# Nanobody interface with a Corynebacterium Asp23 family protein

A tyrosine on a helix of the target, an Asp23 family protein from Corynebacterium, was the landmark of this site, with the nanobody's CDR3 loop gathered around it. Nothing was tested at the bench: all structures and effects on binding were computed predictions.

Target sequence: MATLSLDTAQELVESVQAVPGVHSMHAGRFGEVALLYPKQRVQGVRFLSSRESAFEVDIVASFDAGNLYELANQVRELATSALSKEDIDLPVRVVIADIAAEDER

Starting nanobody (VHH): QVQLQESGGGLVQAGGSLRLSCKASGITFRFDIETWYRQAPGKERELVALILLSGTTRTVDSVKGRFTISRDNVQNTVYLEMNNLKPEDTAVYYCNALNLDYQLDYWGQGTQVTVSS

The predicted pose of the binder on its target:
Amino acid sequence: MATLSLDTAQELVESVQAVPGVHSMHAGRFGEVALLYPKQRVQGVRFLSSRESAFEVDIVASFDAGNLYELANQVRELATSALSKEDIDLPVRVVIADIAAEDER
Amino acid sequence: QVQLQESGGGLVQAGGSLRLSCKASGITFRFDIETWYRQAPGKERELVALILLSGTTRTVDSVKGRFTISRDNVQNTVYLEMNNLKPEDTAVYYCNALNLDYQLDYWGQGTQVTVSS
Repeated sequence: MATLSLDTAQELVESVQAVPGVHSMHAGRFGEVALLYPKQRVQGVRFLSSRESAFEVDIVASFDAGNLYELANQVRELATSALSKEDIDLPVRVVIADIAAEDER
Repeated sequence: QVQLQESGGGLVQAGGSLRLSCKASGITFRFDIETWYRQAPGKERELVALILLSGTTRTVDSVKGRFTISRDNVQNTVYLEMNNLKPEDTAVYYCNALNLDYQLDYWGQGTQVTVSS
């Protein structure tokens, strides 16, 4: 079973949230999209194993994010790089789970 | 191969209504995000409304209450119902559809909407 260090997971989420057009990480409909560590959780990322093994990143895009396809590609590249740092070779699935309201930016 | 075809544009008097359609053909998968954009002469393309796979919709404040996006999954068609049209709604309207897992980004050719006073 693949695992990602807490430091790498935190750095990835910080990097993803710094991409112009990403409003926030999304925890899934029931809070299920997270990596769990002792005393901490990192929301918006998880490993998938139910159908095809993958690493998933869930985001809320900004209302004014521009090209969502390019946004998703940037996030995918960041996650791929983070996984590679720890010798994990999995496809990355990016989910734009919601769009922030115009007044939330 | 997948193609998006807009229809329903045209010339309408202020206060009038139009319904735009974006029919997707050649589909073997579902789209994650379907969006209507518009571009007026001399302006940048702007988002008007979108609908997510979940059914969640968003619209820009300038058209909120007047425009409604919806989707018919049987017909593979996304609609933009436009009511109480104003001259400032005059633009070319484009539909866009994304599949993020397959990294696919499809655009229609656009349909002109002209609102006269």

Numbering ran sequentially along each chain, without an antibody scheme. At the start, binder Leu98, Gln103 and Asp105 lay against that tyrosine, Tyr69. Binder Ile33 and Leu100 covered a hydrophobic patch of target Leu68, Ala72 and Ile96, while CDR2 met the target loop carrying Asp98 and Ile99. Each candidate was built on and compared with the reference, the best design up to that point.

## CDR1, CDR3 and the hydrophobic patch

Placed in the starting design, p.Leu100Met/p.Leu104Asn shifted predicted binding very unfavorably. Binder Leu100 had rested on target Ala72 and Ile96, with a backbone hydrogen bond to Arg76, while binder Leu104 had only grazed Tyr69. The candidate could not be placed reliably on the target, so there were no new contacts to interpret.

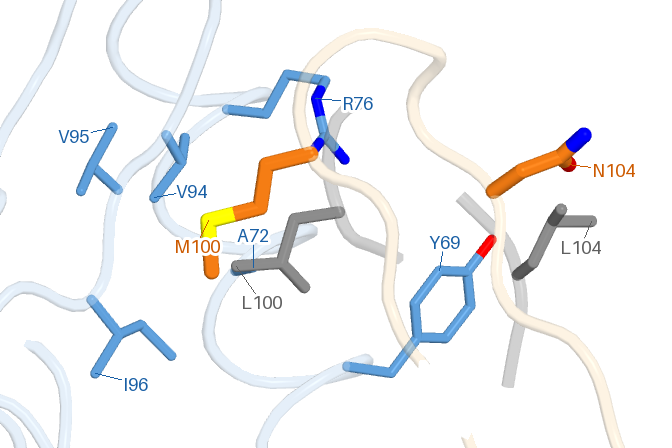
The p.Leu100Met/p.Leu104Asn changes near target Tyr69, Ala72, Arg76 and Ile96, with old side chains gray, new ones orange and target residues blue. Each close-up shows one of several predicted models, with close polar atoms joined by dashes; the text follows the consensus of the predictions, so the two can differ.

The p.Ile33Thr/p.Asp105Val candidate was expected to bind more weakly than the reference. Binder Ile33 had packed against target Leu68 and Ile96, whereas threonine just brushed Leu68. Binder position 105 kept its contact with Tyr69. A smaller, polar side chain may have suited the patch poorly, although losing the aspartate could also have mattered.

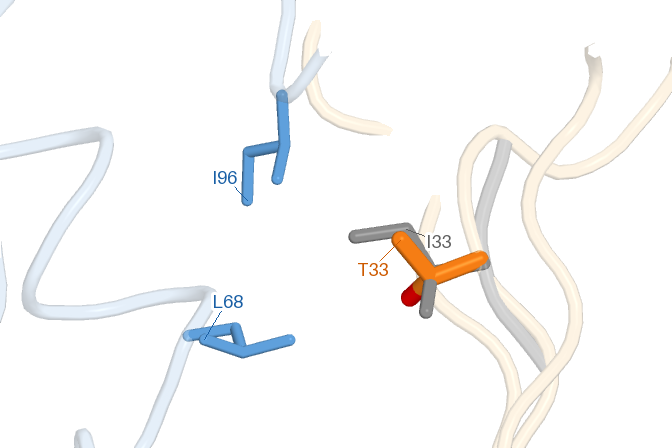
The p.Ile33Thr change beside target Leu68 and Ile96.

For p.Ile33Leu/p.Leu104Phe, predicted affinity worsened sharply. Both side chains stayed hydrophobic, at positions that had faced target Leu68 and Ile96 and the edge of Tyr69, yet no dependable pose emerged. The contacts left this unexplained.

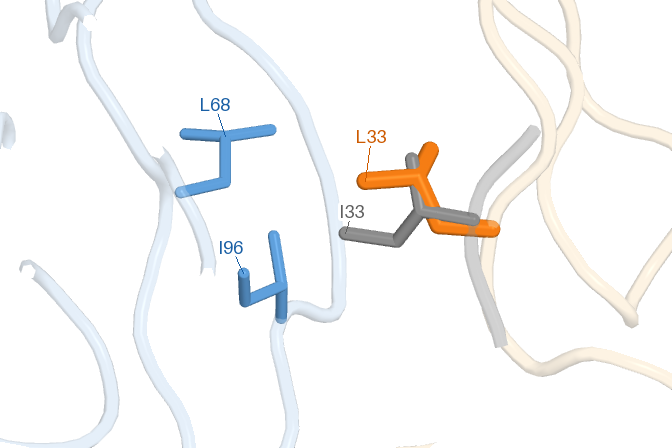
The p.Ile33Leu change beside target Leu68 and Ile96.

The computed binding call for p.Ile33Val/p.Leu100Phe was a gain, and this candidate became the reference. Binder Val33 kept target Leu68 but gave up Ile96, which binder Leu52 now reached. Phe100 retained the leucine's contacts with target Ala72, Ile96 and Arg76, while binder Asp61 lost its packing and backbone hydrogen bond with target Glu102. The aromatic ring plausibly covered the patch more fully, perhaps with room provided by the smaller valine.

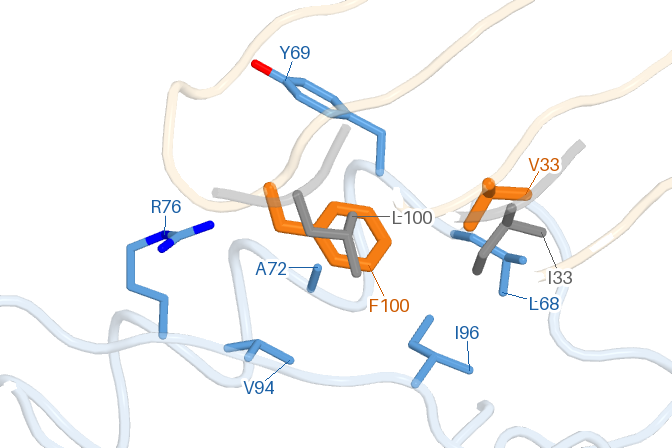
The p.Ile33Val/p.Leu100Phe changes among target Leu68, Tyr69, Ala72 and Ile96.

What p.Arg30Glu did to modelled binding was reduce it. Neither side chain at this CDR1 position held a lasting contact with the target, and binder Asp61 even regained its contacts with target Glu102. Direct contacts did not explain the loss, though reversing a positive charge may have been unfavorable against an acidic target.

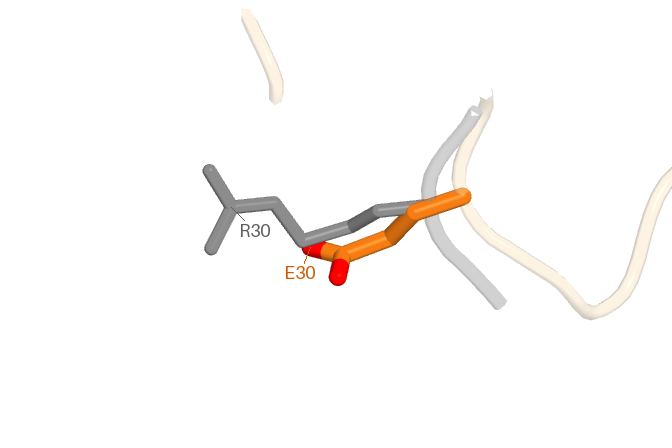
The p.Arg30Glu change, with no target residue near enough to draw.

Introduced into the reference, p.Leu50Lys/p.Phe100Met moved predicted binding far in the wrong direction. Binder Leu50 had lain against target Ile99, and Phe100 against Ala72 and Ile96. No trustworthy pose remained. Burying a charge, losing the ring, or both could have been responsible.

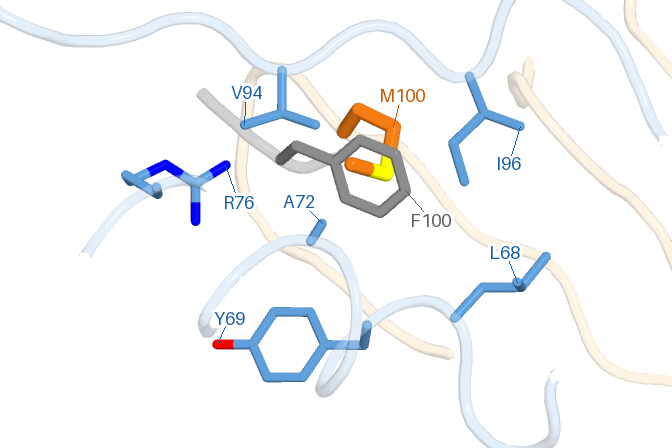
The p.Phe100Met change near target Leu68, Ala72, Arg76 and Ile96.

## CDR3 around target Tyr69

The p.Leu98Ala candidate was expected to bind more tightly, and the change was carried forward. Binder Leu98 had touched target Leu68 and Tyr69, and alanine kept only Tyr69. However, binder Phe100 now packed against both, and binder Leu50 also reached Leu68. Trimming one side chain apparently let its neighbors settle closer to the helix.

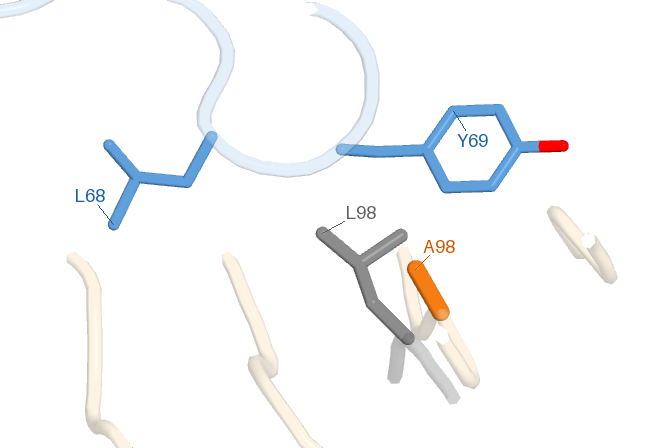
The p.Leu98Ala change beside target Leu68 and Tyr69.

With p.Leu104Ile, predicted affinity was roughly maintained, and the reference stood. Both isomers only skimmed target Tyr69, so moving the side chain's branch point probably altered little at the interface.

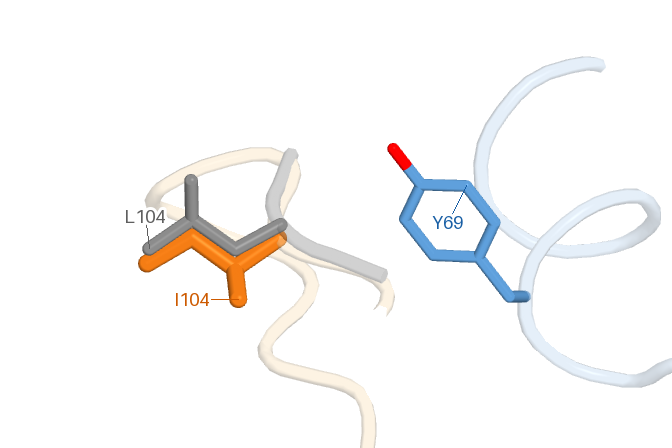
The p.Leu104Ile change beside target Tyr69.

## CDR2, CDR3 and the target strand

The predicted call for p.Leu52Arg/p.Phe100Ser was a large loss of binding. Binder Leu52 had covered target Ile96, Asp98 and Ile99, and Phe100 had spanned Leu68, Tyr69, Ala72 and Ile96. The candidate had no reliable placement. Arginine could in principle pair with Asp98, but making two hydrophobic contacts polar probably cost too much.

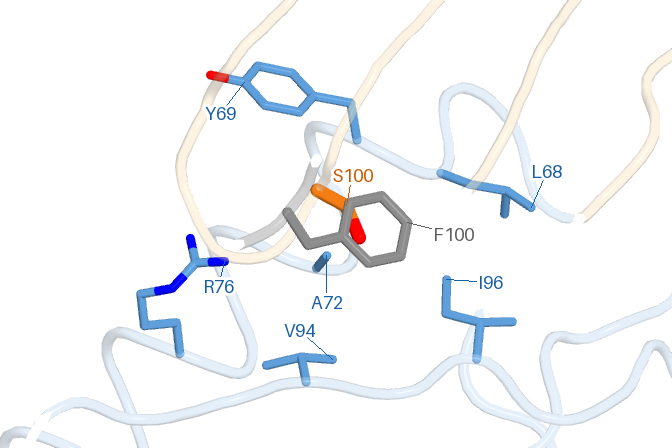
The p.Phe100Ser change laid onto the earlier design's pose, near target Leu68, Tyr69, Ala72 and Ile96.

The effect of p.Phe100Trp/p.Leu104Val on computed binding was to reduce it greatly. Binder Trp100 kept all the phenylalanine's partners, packed against target Val94 as well, and hydrogen-bonded to that residue's backbone. Binder Val104 remained marginal at Tyr69. The contacts did not account for the loss, a reminder that extra contacts need not make a better design.

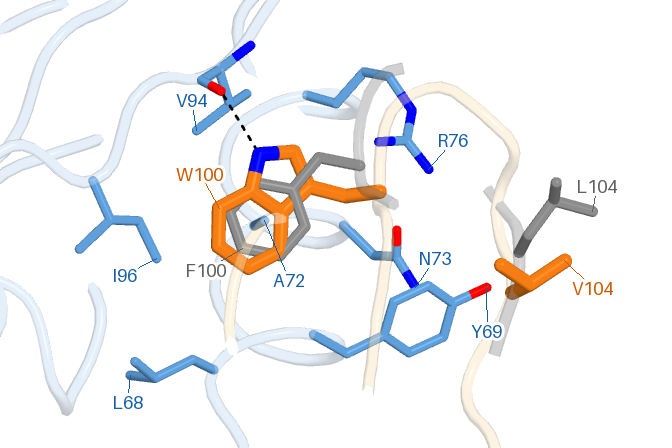
The p.Phe100Trp/p.Leu104Val changes among target Leu68, Tyr69, Ala72, Val94 and Ile96.

Placed in the reference, p.Phe100Leu shifted predicted binding unfavorably. Leucine still met target Tyr69, Ala72 and Ile96 and kept the backbone hydrogen bond to Arg76, but fell short of Leu68. This reversion isolated binder position 100 and suggested that the phenyl ring's reach across the patch mattered.

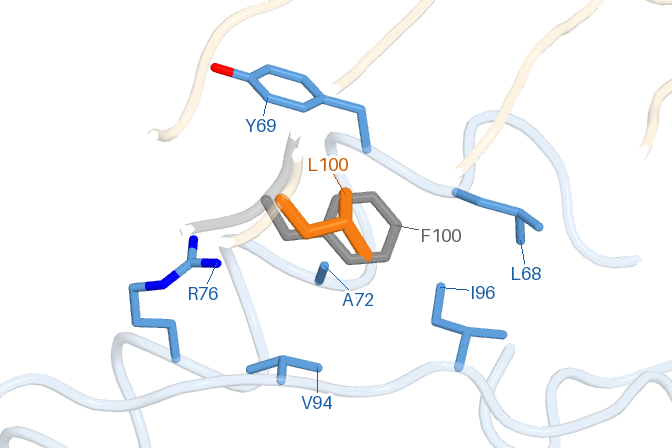
The p.Phe100Leu change among target Leu68, Tyr69, Ala72 and Ile96.

The p.Asn99Tyr/p.Asp101Met candidate was expected to bind about as tightly as the reference and was not kept. Binder Met101 traded the aspartate's salt bridge with target Arg93 for packing against Pro91 and Arg93. Binder position 99 lost its faint contact with Tyr69, and Phe100 lost its backbone hydrogen bond to Arg76. Either these polar links contributed little or the new packing offset their loss.

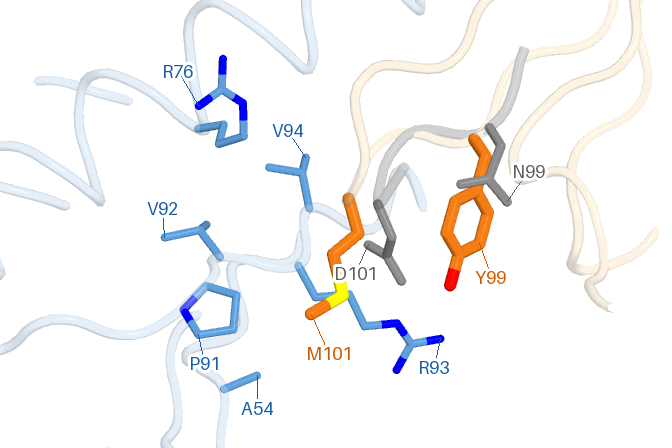
The p.Asn99Tyr/p.Asp101Met changes near target Arg76, Pro91 and Arg93.

## The flanking target loops

For p.Val33Trp/p.Arg58Asn, modelled affinity worsened. Binder Trp33 extended from target Leu68 to Tyr69 and Ile96. Binder Arg58 had hydrogen-bonded to the backbone of target Phe63 and Ala65, whereas asparagine bonded to that of Ile99. In the binder's framework, Tyr37 gained hydrogen bonds to the backbone of target Gly66 and Leu68, and Leu47 met Phe63. However, binder Leu50 left Leu68, and Leu52 left Ile96 and Asp98. The interface seemed to have shifted at the expense of useful CDR2 packing.

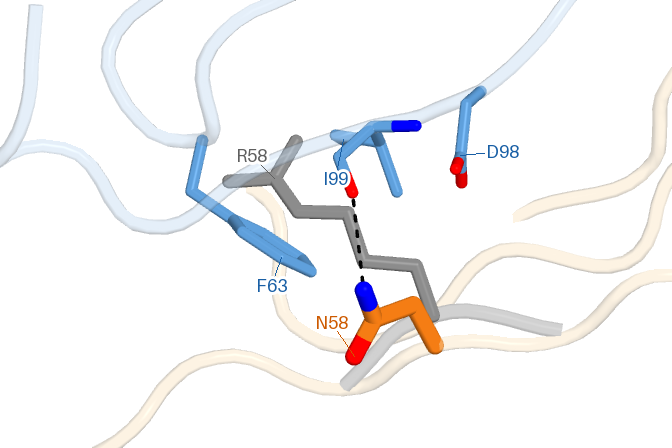
The p.Arg58Asn change, with the old binder laid onto the new pose, near target Phe63, Asp98 and Ile99.

The computed binding call for p.Leu52Met/p.Phe100Val was a heavy loss. Both original side chains had pressed on target Ile96, and no credible pose was found without them. Valine was probably too short to span the patch, although the flexible methionine may have shared the blame.

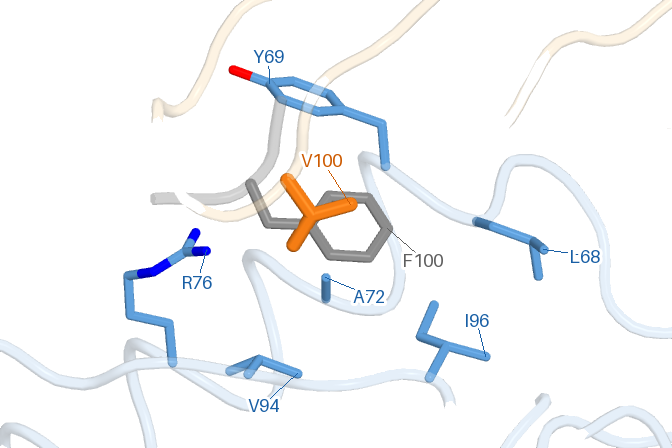
The p.Phe100Val change near target Leu68, Tyr69, Ala72 and Ile96.

What p.Leu104Ala/p.Asp105Glu did to predicted binding was improve it, making this candidate the reference. Binder Glu105 stayed against target Tyr69 and added a hydrogen bond to Asn67, while Ala104, like the leucine, hardly met Tyr69. Glutamate's extra methylene plausibly supplied the reach, though neither change was tried alone.

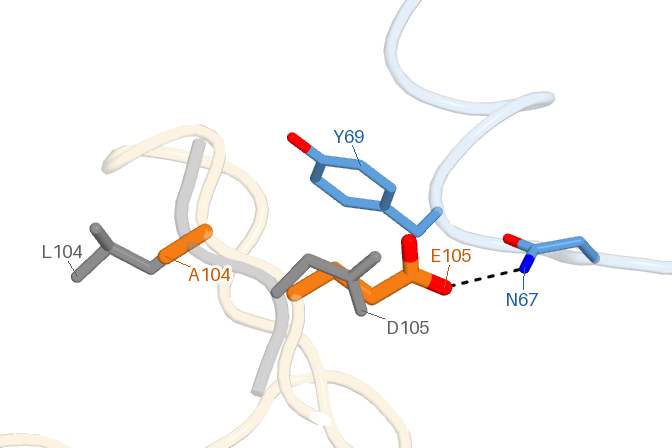
The p.Leu104Ala/p.Asp105Glu changes beside target Asn67 and Tyr69.

Added to that reference, p.Thr56Ala left predicted binding about where it was and was not adopted. The binder's threonine had grazed target Asp98, and alanine grazed Asp98 and Ile99, consistent with a peripheral position.

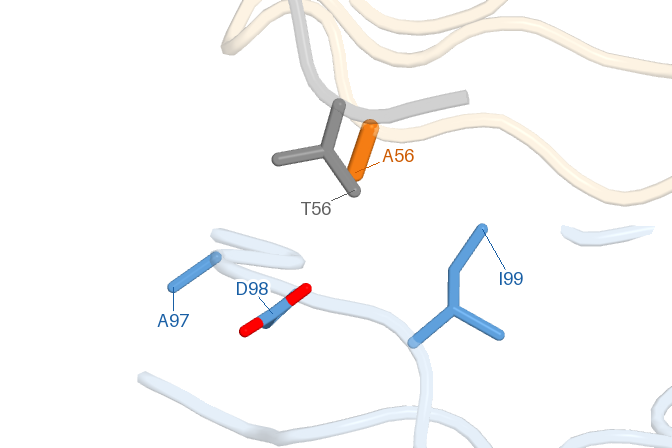
The p.Thr56Ala change near target Ala97, Asp98 and Ile99.

## The whole interface

The best design carried p.Ile33Val/p.Leu98Ala/p.Leu100Phe/p.Leu104Ala/p.Asp105Glu. It was predicted to bind far better than the start, with a confidently modelled interface.

Final sequence: QVQLQESGGGLVQAGGSLRLSCKASGITFRFDVETWYRQAPGKERELVALILLSGTTRTVDSVKGRFTISRDNVQNTVYLEMNNLKPEDTAVYYCNAANFDYQAEYWGQGTQVTVSS

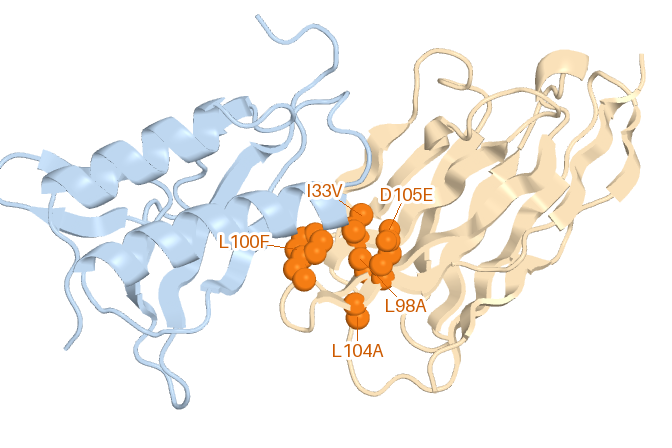
The final complex, with the target pale blue, the binder pale orange and side chains that differ from the start as orange spheres.

The predictions favored close hydrophobic coverage of target Leu68, Tyr69, Ala72, Ile96 and Ile99. On the binder, the clearest evidence supported phenylalanine at 100 and a small alanine at 98. The favored design also had valine at 33, leucines at 50 and 52, and a glutamate at 105 long enough to reach target Asn67, although none of these was tested in isolation. Binder Arg58 lay against target Phe63 and Ile99, and binder Gln103 held a backbone hydrogen bond to Tyr69, while positions 56 and 104 were peripheral.

The predictions disfavored glutamate at binder position 30 and leucine at 98 or 100. On the weaker evidence of paired changes, they also argued against charges at 50 or 52, threonine, leucine or tryptophan at 33, and smaller, more flexible or bulkier substitutes for Phe100.